# Mutations at a nanobody interface with a lasso peptide biosynthesis B2 protein

A helical glutamate, paired with two binder arginines at once in the starting model, distinguished this site on the lasso peptide biosynthesis B2 protein of Sphingomicrobium. The binder was a 113-residue nanobody. All structures and binding effects described here were computed rather than measured.

Target sequence: MSKRPGPLLLAETFGDLVAASLALRLRSFEAIVSGRDAPANLPQVAPHDAVMLERALKAWNRRLPWRTLCFEQGLAAERWLRRRGLASRLHYGAAGRGEGPVAHVWVTSGTVPVVGCEQAGEFVELAQFPHAEAPQSREN

Starting nanobody: QVQLQESGGGLVQPGGSLRLSCAASGTTIEYHRVGWYRQAPGKERELVASIRYDDDIKYAESVEGRFTISRDNVKNTLYLQMNSLKPEDTAMYYCRDFFHGSWGQGTQVTVSS

In silico complex, binder last:
Amino acid sequence: MSKRPGPLLLAETFGDLVAASLALRLRSFEAIVSGRDAPANLPQVAPHDAVMLERALKAWNRRLPWRTLCFEQGLAAERWLRRRGLASRLHYGAAGRGEGPVAHVWVTSGTVPVVGCEQAGEFVELAQFPHAEAPQSREN
Amino acid sequence: QVQLQESGGGLVQPGGSLRLSCAASGTTIEYHRVGWYRQAPGKERELVASIRYDDDIKYAESVEGRFTISRDNVKNTLYLQMNSLKPEDTAMYYCRDFFHGSWGQGTQVTVSS
Repeated sequence: MSKRPGPLLLAETFGDLVAASLALRLRSFEAIVSGRDAPANLPQVAPHDAVMLERALKAWNRRLPWRTLCFEQGLAAERWLRRRGLASRLHYGAAGRGEGPVAHVWVTSGTVPVVGCEQAGEFVELAQFPHAEAPQSREN
Repeated sequence: QVQLQESGGGLVQPGGSLRLSCAASGTTIEYHRVGWYRQAPGKERELVASIRYDDDIKYAESVEGRFTISRDNVKNTLYLQMNSLKPEDTAMYYCRDFFHGSWGQGTQVTVSS
């Protein structure tokens, strides 16, 4: 199994990152994620495809002339998943640091981690999108 | 609720071997990065090894070549095979689920003649 994203995936994720960056330039993150649908019972992404998606998004982060932050990465992943009719849930959380609070965004597809999930345990989840249920502490 | 239970620690002579286990419940270790940290007295916890779904494995430089991380997805259990143990490997060893931020209670490894 290839460990590198293919050209089509790289092209798709470039477009998704450009769209996410443009959206964030025009609107706040909260405005973008408000009103997300909560479609029931969509299939989750295959774990291998999630890894390739994450790798493609990270590869662009090193190559683009602007920084793509967790917000752009999360929105791009969500766009990719929604285009394919796959489950997507965008999580927003915060942690206290010596210099003040730090925010983080991560995306899951059902039980499959997609982006930002390796850092999720360092943050208290404040919200999910879609708003299917009240946010829960990860200590639960 | 995530629960992580380490076992397999003990007293061993230098050059010996131990295998640590971490039985997990409330989480599926197959999909998440999980790993082992250790903490010697008076020191900060440090990453020893971690593994992710696609067998993306990372080792601390001090243990590479001597320690092997693995998992059994059916038993939902993480392992650390520790070979060629040295006195500086003496520490409390902890299992961690990176997605949930959960820690086990730890198992003591002591390498002493």

Residues were numbered sequentially along each chain, without an antibody numbering scheme. That glutamate was target Glu118, and its partners were binder Arg33 and Arg52. Each round modified the current lead, initially the starting nanobody, and was compared with it.

## Round 1. Positions 52 and 98

Arginine 52 was changed to serine and phenylalanine 98 to leucine. In CDR2, Arg52 had formed salt bridges with target Glu54 and Glu118, near the like-charged Arg55. In CDR3, Phe98 had shared a backbone hydrogen bond with target Gly121. The predicted binding outlook was strongly negative. No reliable pose emerged, possibly because serine could not replace the salt bridges, although the mutations were not separated.

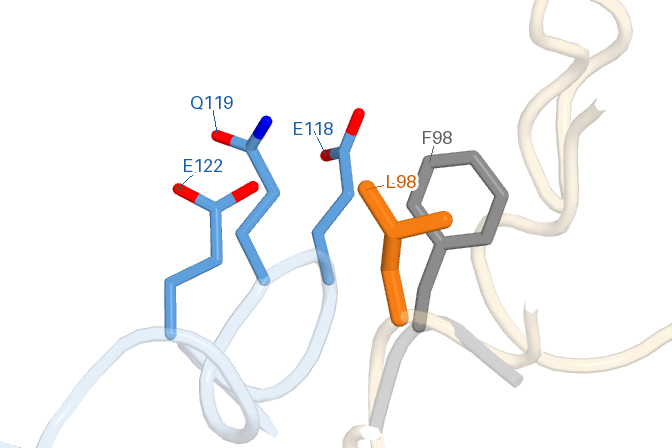
Phenylalanine 98 to leucine near target Glu118, Gln119 and Glu122, with the old side chain gray, the new one orange and target residues blue. Only one of the repeated predictions is pictured each time, with dashes for its possible hydrogen bonds; a bond that most other predictions lack is treated as absent in the text.

## Round 2. Position 33

Arginine 33, in CDR1, was changed to tyrosine. It had packed against target Glu118 and formed a salt bridge with it. The variant was predicted to bind far less avidly than the current lead. Its placement was uncertain, suggesting that a neutral ring could not substitute for the charge pair.

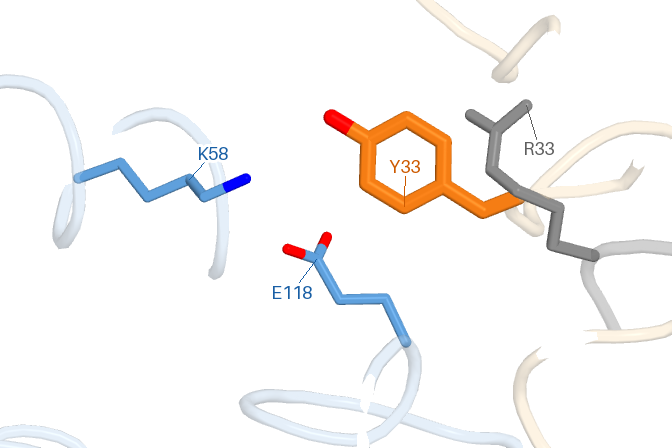
Arginine 33 to tyrosine near target Lys58 and Glu118.

## Round 3. Position 33

Arginine 33, the partner of target Glu118, was changed to aspartate. This left a much weaker predicted binder, with no dependable pose. A carboxylate facing Glu118 probably turned attraction into repulsion.

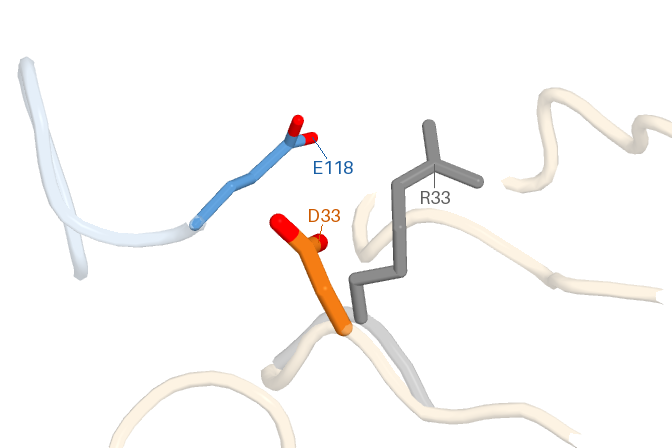
Arginine 33 to aspartate, overlaid on the earlier pose beside target Glu118.

## Round 4. Positions 52 and 53

Arginine 52 was changed to glutamine and tyrosine 53 to phenylalanine. Arg52 had bridged target Glu54 and Glu118, while Tyr53 had rested against Pro47. Computed affinity fell sharply relative to the current lead. The complex could not be modelled confidently. Losing the charge seemed a likelier cause than losing the hydroxyl, but neither was tested alone here.

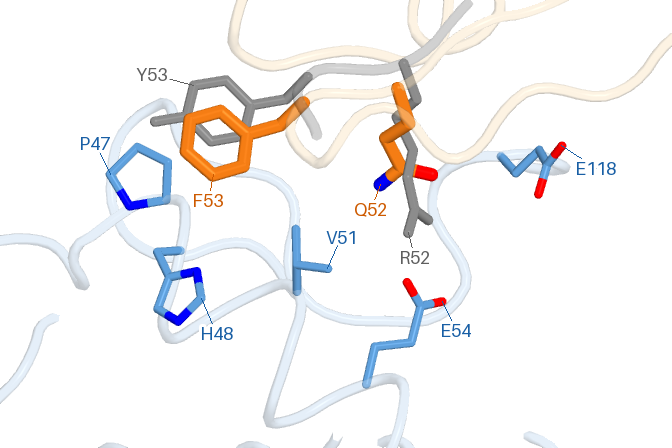
Tyrosine 53 to phenylalanine and arginine 52 to glutamine near target Pro47, His48, Val51, Glu54 and Glu118.

## Round 5. Positions 31 and 101

Tyrosine 31 was changed to aspartate and glycine 101 to serine. In CDR1, Tyr31 had packed against target Pro47, Thr111 and Pro113; in CDR3, Gly101 had only grazed Gly121. With both mutations, the complex was expected to form far less readily. No clear pose remained. Aspartate probably suited the largely nonpolar patch poorly, though serine may also have disturbed CDR3.

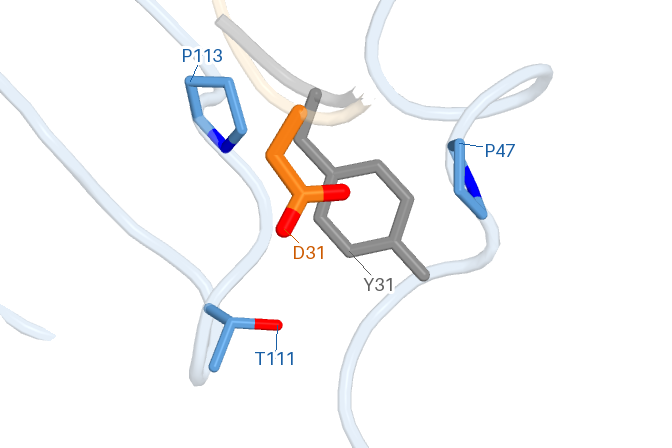
Tyrosine 31 to aspartate, overlaid on the earlier pose near target Pro47, Thr111 and Pro113.

## Round 6. Position 52

Arginine 52, which had paired with target Glu54 and Glu118, was changed to alanine. The computed outlook for binding was very poor, and the pose was unresolved. This single mutation implicated the side chain directly, presumably because both glutamates lost a countercharge.

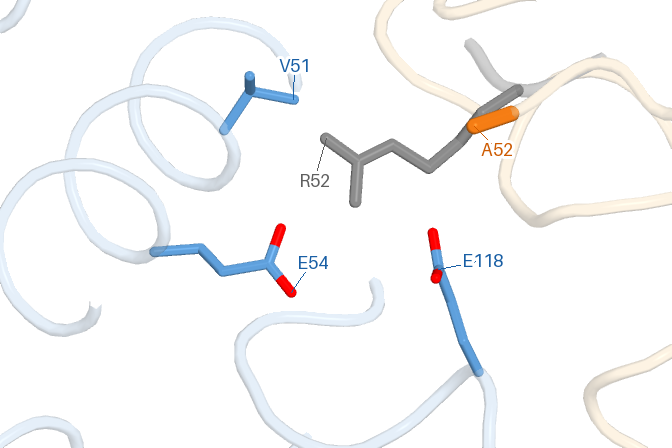
Arginine 52 to alanine, overlaid on the earlier pose near target Val51, Glu54 and Glu118.

## Round 7. Positions 33 and 99

Arginine 33 was changed to lysine and phenylalanine 99 to isoleucine. Arg33 had engaged target Glu118. In CDR3, Phe99 had packed against target Thr108, Cys117 and Ala120, with a backbone hydrogen bond to Gly121. The variant was expected to bind much less avidly than the current lead. It had no trustworthy pose despite retaining charge and hydrophobicity, so side-chain shape may have mattered at either position.

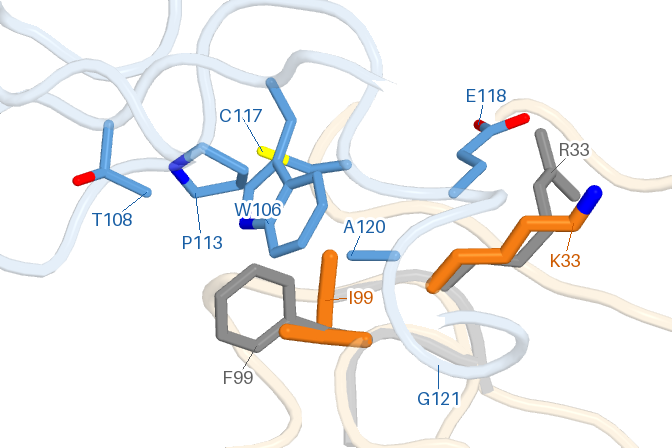
Phenylalanine 99 to isoleucine and arginine 33 to lysine, overlaid on the earlier pose near target Trp106, Thr108, Cys117, Glu118 and Ala120.

## Round 8. Positions 98 and 99

Phenylalanine 98 was changed to leucine and phenylalanine 99 to alanine. Both had made backbone hydrogen bonds with target Gly121, and Phe99 had covered Thr108, Cys117 and Ala120. The pair made the nanobody a far weaker binder in the prediction. No convincing pose was found. Alanine probably left that surface uncovered, although leucine may have contributed.

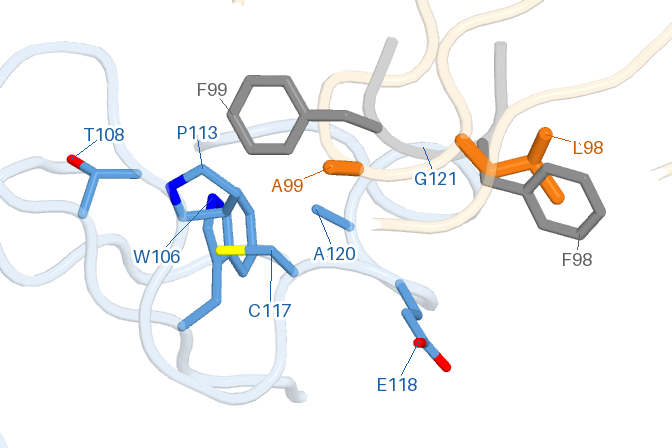
Phenylalanine 99 to alanine and phenylalanine 98 to leucine near target Thr108, Cys117, Glu118, Ala120 and Gly121.

## Round 9. Position 31

Tyrosine 31, which had lain against target Pro47, Thr111 and Pro113, was changed to lysine. Predicted affinity dropped far below that of the current lead, and the pose became uncertain. Together with round 5, this suggested that the prolines preferred a flat ring to a charge of either sign.

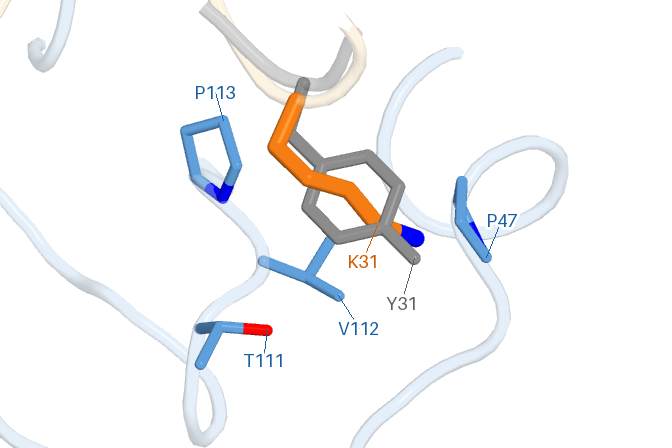
Tyrosine 31 to lysine, overlaid on the earlier pose near target Pro47, Thr111, Val112 and Pro113.

## Round 10. Positions 33 and 98

Arginine 33 and phenylalanine 98 were both changed to lysine. They had contacted target Glu118 and the Gly121 backbone, respectively. The resulting complex was predicted to form much less readily, and no firm pose was obtained. Lysine may have lacked the reach and flat hydrogen-bonding group of Arg33, but it was never tested alone.

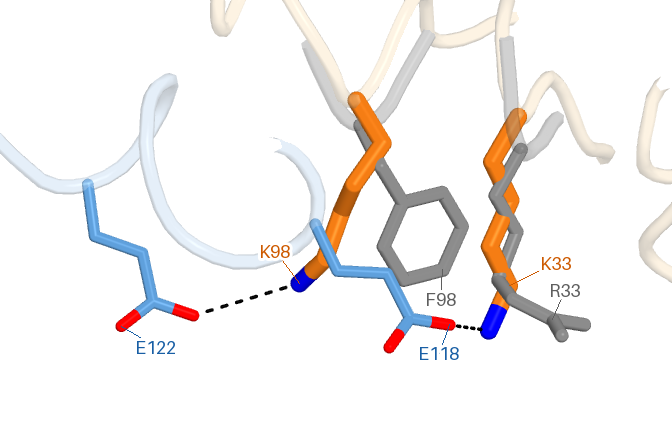
Phenylalanine 98 to lysine and arginine 33 to lysine near target Glu118 and Glu122.

## Round 11. Positions 54 and 99

Aspartate 54 was changed to glycine and phenylalanine 99 to tyrosine. In CDR2, Asp54 had packed against target Val51, formed a salt bridge with Arg55 and made a backbone hydrogen bond to Lys3. Phe99 had contacted target Thr108, Cys117, Ala120 and Gly121. The predicted binding outlook was strongly positive, and the variant became the current lead.

Gly54 made no persistent contact. Tyr99 kept the earlier contacts, hydrogen-bonded to target Trp106 and packed against Trp106 and Arg138. Binder Phe98 gained packing on target Glu118, while binder His100 packed against target Arg138 and hydrogen-bonded to its backbone. The hydroxyl may have helped seat CDR3, or glycine may have relaxed CDR2; the credit could not be divided.

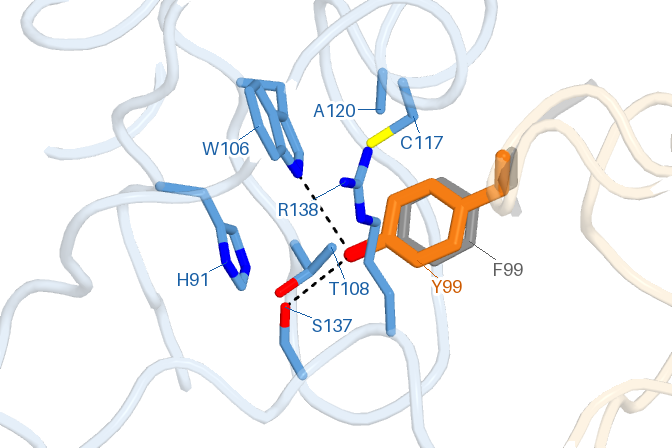
Phenylalanine 99 to tyrosine near target His91, Trp106, Thr108, Cys117, Ala120 and Arg138.

## Round 12. Position 98

Phenylalanine 98 was changed to arginine. It had packed against target Glu118 and bonded to the Gly121 backbone. The variant was predicted to bind less avidly than the current lead and was dropped.

Arg98 kept both contacts, adding a hydrogen bond to the target Glu118 backbone and a salt bridge with Glu122. Binder Arg52 also gained packing on Glu118. However, binder His32 and Tyr99 lost their packing on target Pro113 and Trp106, respectively. Those losses may have outweighed the new polar contacts.

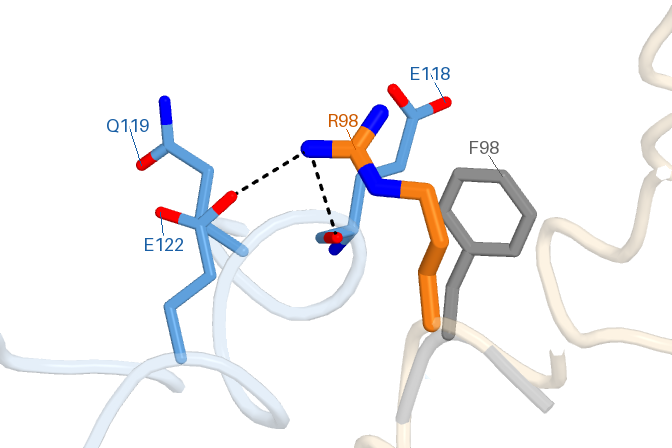
Phenylalanine 98 to arginine near target Glu118, Gln119 and Glu122.

## Round 13. Position 28

Threonine 28, a CDR1 residue that had only brushed target Asn140, was changed to asparagine. This gave a stronger predicted binder, which became the current lead. Asn28 touched Asn140 just as lightly, so the contacts did not explain the gain.

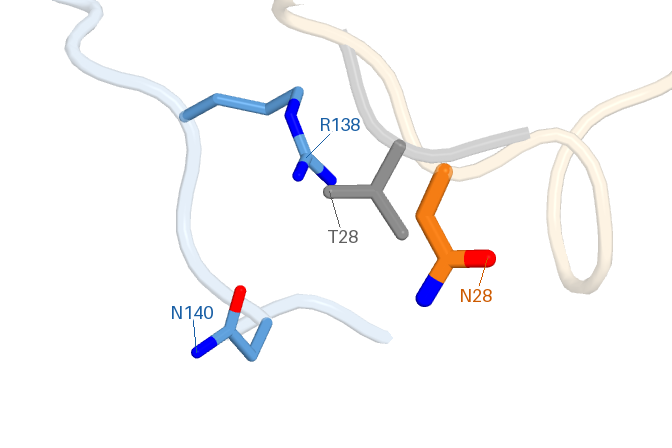
Threonine 28 to asparagine near target Arg138 and Asn140.

## Round 14. Positions 52 and 53

Arginine 52 was changed to lysine and tyrosine 53 to leucine. Arg52 had bridged target Glu54 and Glu118 and packed against the latter; Tyr53 had rested on Pro47 and His48. Computed affinity increased relative to the current lead, and both mutations were carried forward.

Lys52 kept both salt bridges without the packing, suggesting that charge was the main requirement there. Leu53 retained target Pro47 and exchanged His48 for Val51, plausibly a good match for an aliphatic side chain. Neither contribution was isolated.

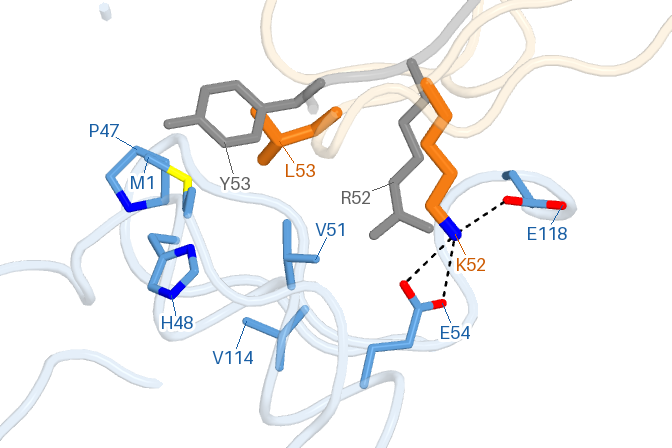
Arginine 52 to lysine and tyrosine 53 to leucine near target Pro47, His48, Val51, Glu54 and Glu118.

## Round 15. Positions 31 and 52

Tyrosine 31 was changed to glutamine and lysine 52 to asparagine. Tyr31 had covered target Pro47, Thr111, Val112 and Pro113, while Lys52 had paired with Glu54 and Glu118. The complex was expected to form far less readily, and its geometry was uncertain. Removing either the ring or the charge could have sufficed, judging from rounds 9 and 6.

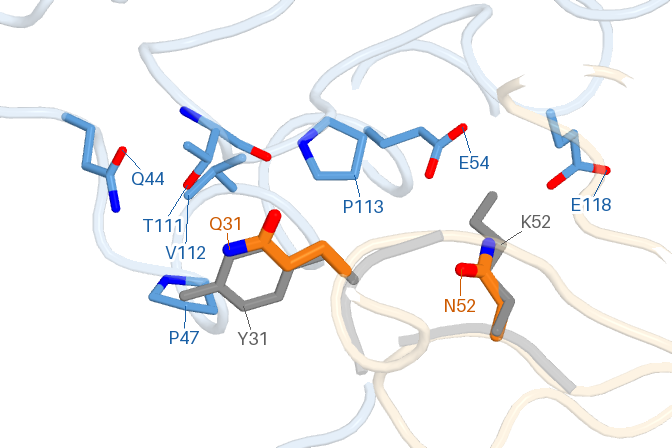
Tyrosine 31 to glutamine and lysine 52 to asparagine, overlaid on the earlier pose near target Pro47, Glu54, Thr111, Pro113 and Glu118.

## Round 16. Position 99

Tyrosine 99 was changed to aspartate. It had packed against target Trp106, Thr108, Cys117, Ala120 and Arg138 and bonded to the Gly121 backbone. The modelled binding outlook was strongly negative, with no reliable pose. A short, charged side chain probably could not fill the space occupied by the ring.

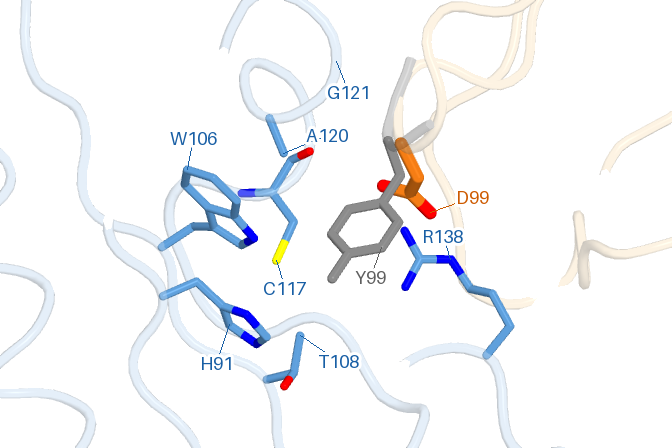
Tyrosine 99 to aspartate, overlaid on the earlier pose near target Trp106, Thr108, Cys117, Ala120 and Arg138.

## Round 17. Position 26

Glycine 26, in CDR1 and without lasting target contact, was changed to histidine. The variant was predicted to bind less avidly than the current lead and was not kept. His26 also made no stable contact, leaving the decline unexplained by the interface.

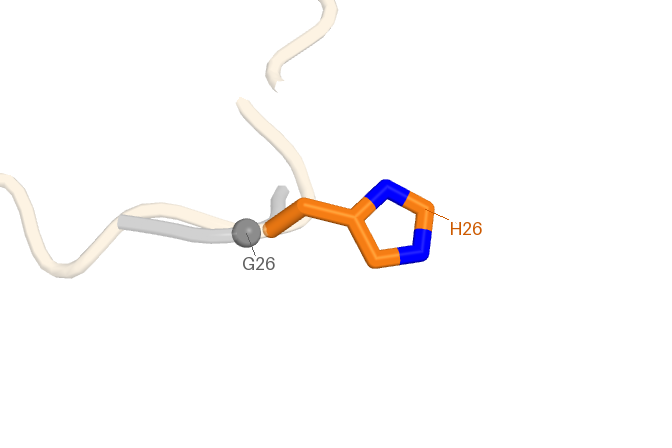
Glycine 26 to histidine, with no target residue close enough to be drawn.

## Round 18. Positions 33 and 53

Arginine 33 was changed to histidine and leucine 53 to tryptophan. Arg33 had paired with target Glu118, and Leu53 had packed against Pro47 and Val51. The mutations left a far weaker predicted binder that could not be placed confidently. Histidine, being shorter and mostly neutral, probably lost the salt bridge, and tryptophan may have added crowding.

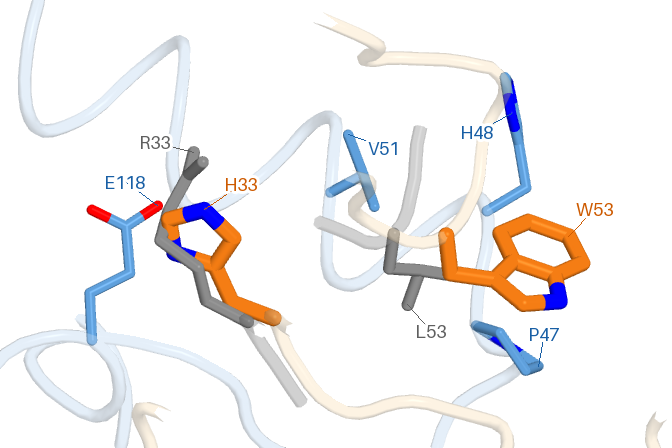
Leucine 53 to tryptophan and arginine 33 to histidine near target Pro47, His48, Val51 and Glu118.

## The best design and the target's preferences

The best design came from round 14 and carried Asn28, Lys52, Leu53, Gly54 and Tyr99. It was predicted to bind far better than the starting nanobody, through a confidently modelled interface.

Final nanobody: QVQLQESGGGLVQPGGSLRLSCAASGTNIEYHRVGWYRQAPGKERELVASIKLGDDIKYAESVEGRFTISRDNVKNTLYLQMNSLKPEDTAMYYCRDFYHGSWGQGTQVTVSS

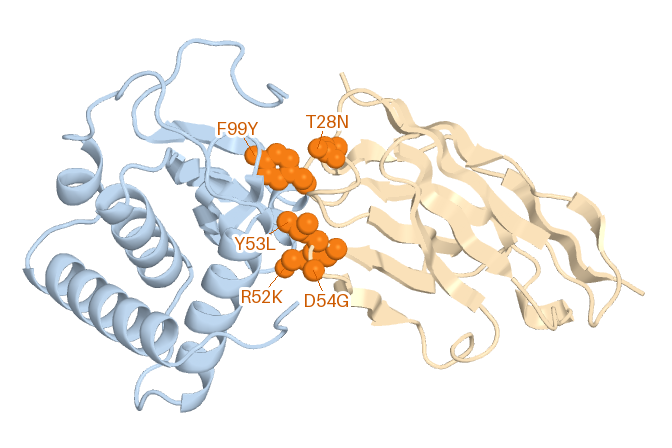
The final complex, with the target pale blue, the binder pale orange and side chains differing from the start shown as orange spheres.

The predictions favored two positive charges facing the target's glutamates: arginine at binder position 33 for Glu118, and lysine or arginine at 52 for Glu54 and Glu118. They also favored aromatic rings on either side, with Tyr31 on the target's Pro47 and Pro113 patch and Tyr99 against Trp106, Thr108, Cys117, Ala120 and Arg138. Binder Phe98 and Tyr99 held the target's Gly121 backbone. Leu53 and Gly54 were favored only in combination with other mutations, and Asn28 for no evident reason.

The predictions argued against replacing binder Arg33, neutralizing position 52, putting nonaromatic residues at 31 or 99, or introducing histidine at 26. They also disfavored arginine at 98, where an extra salt bridge came with lost packing elsewhere.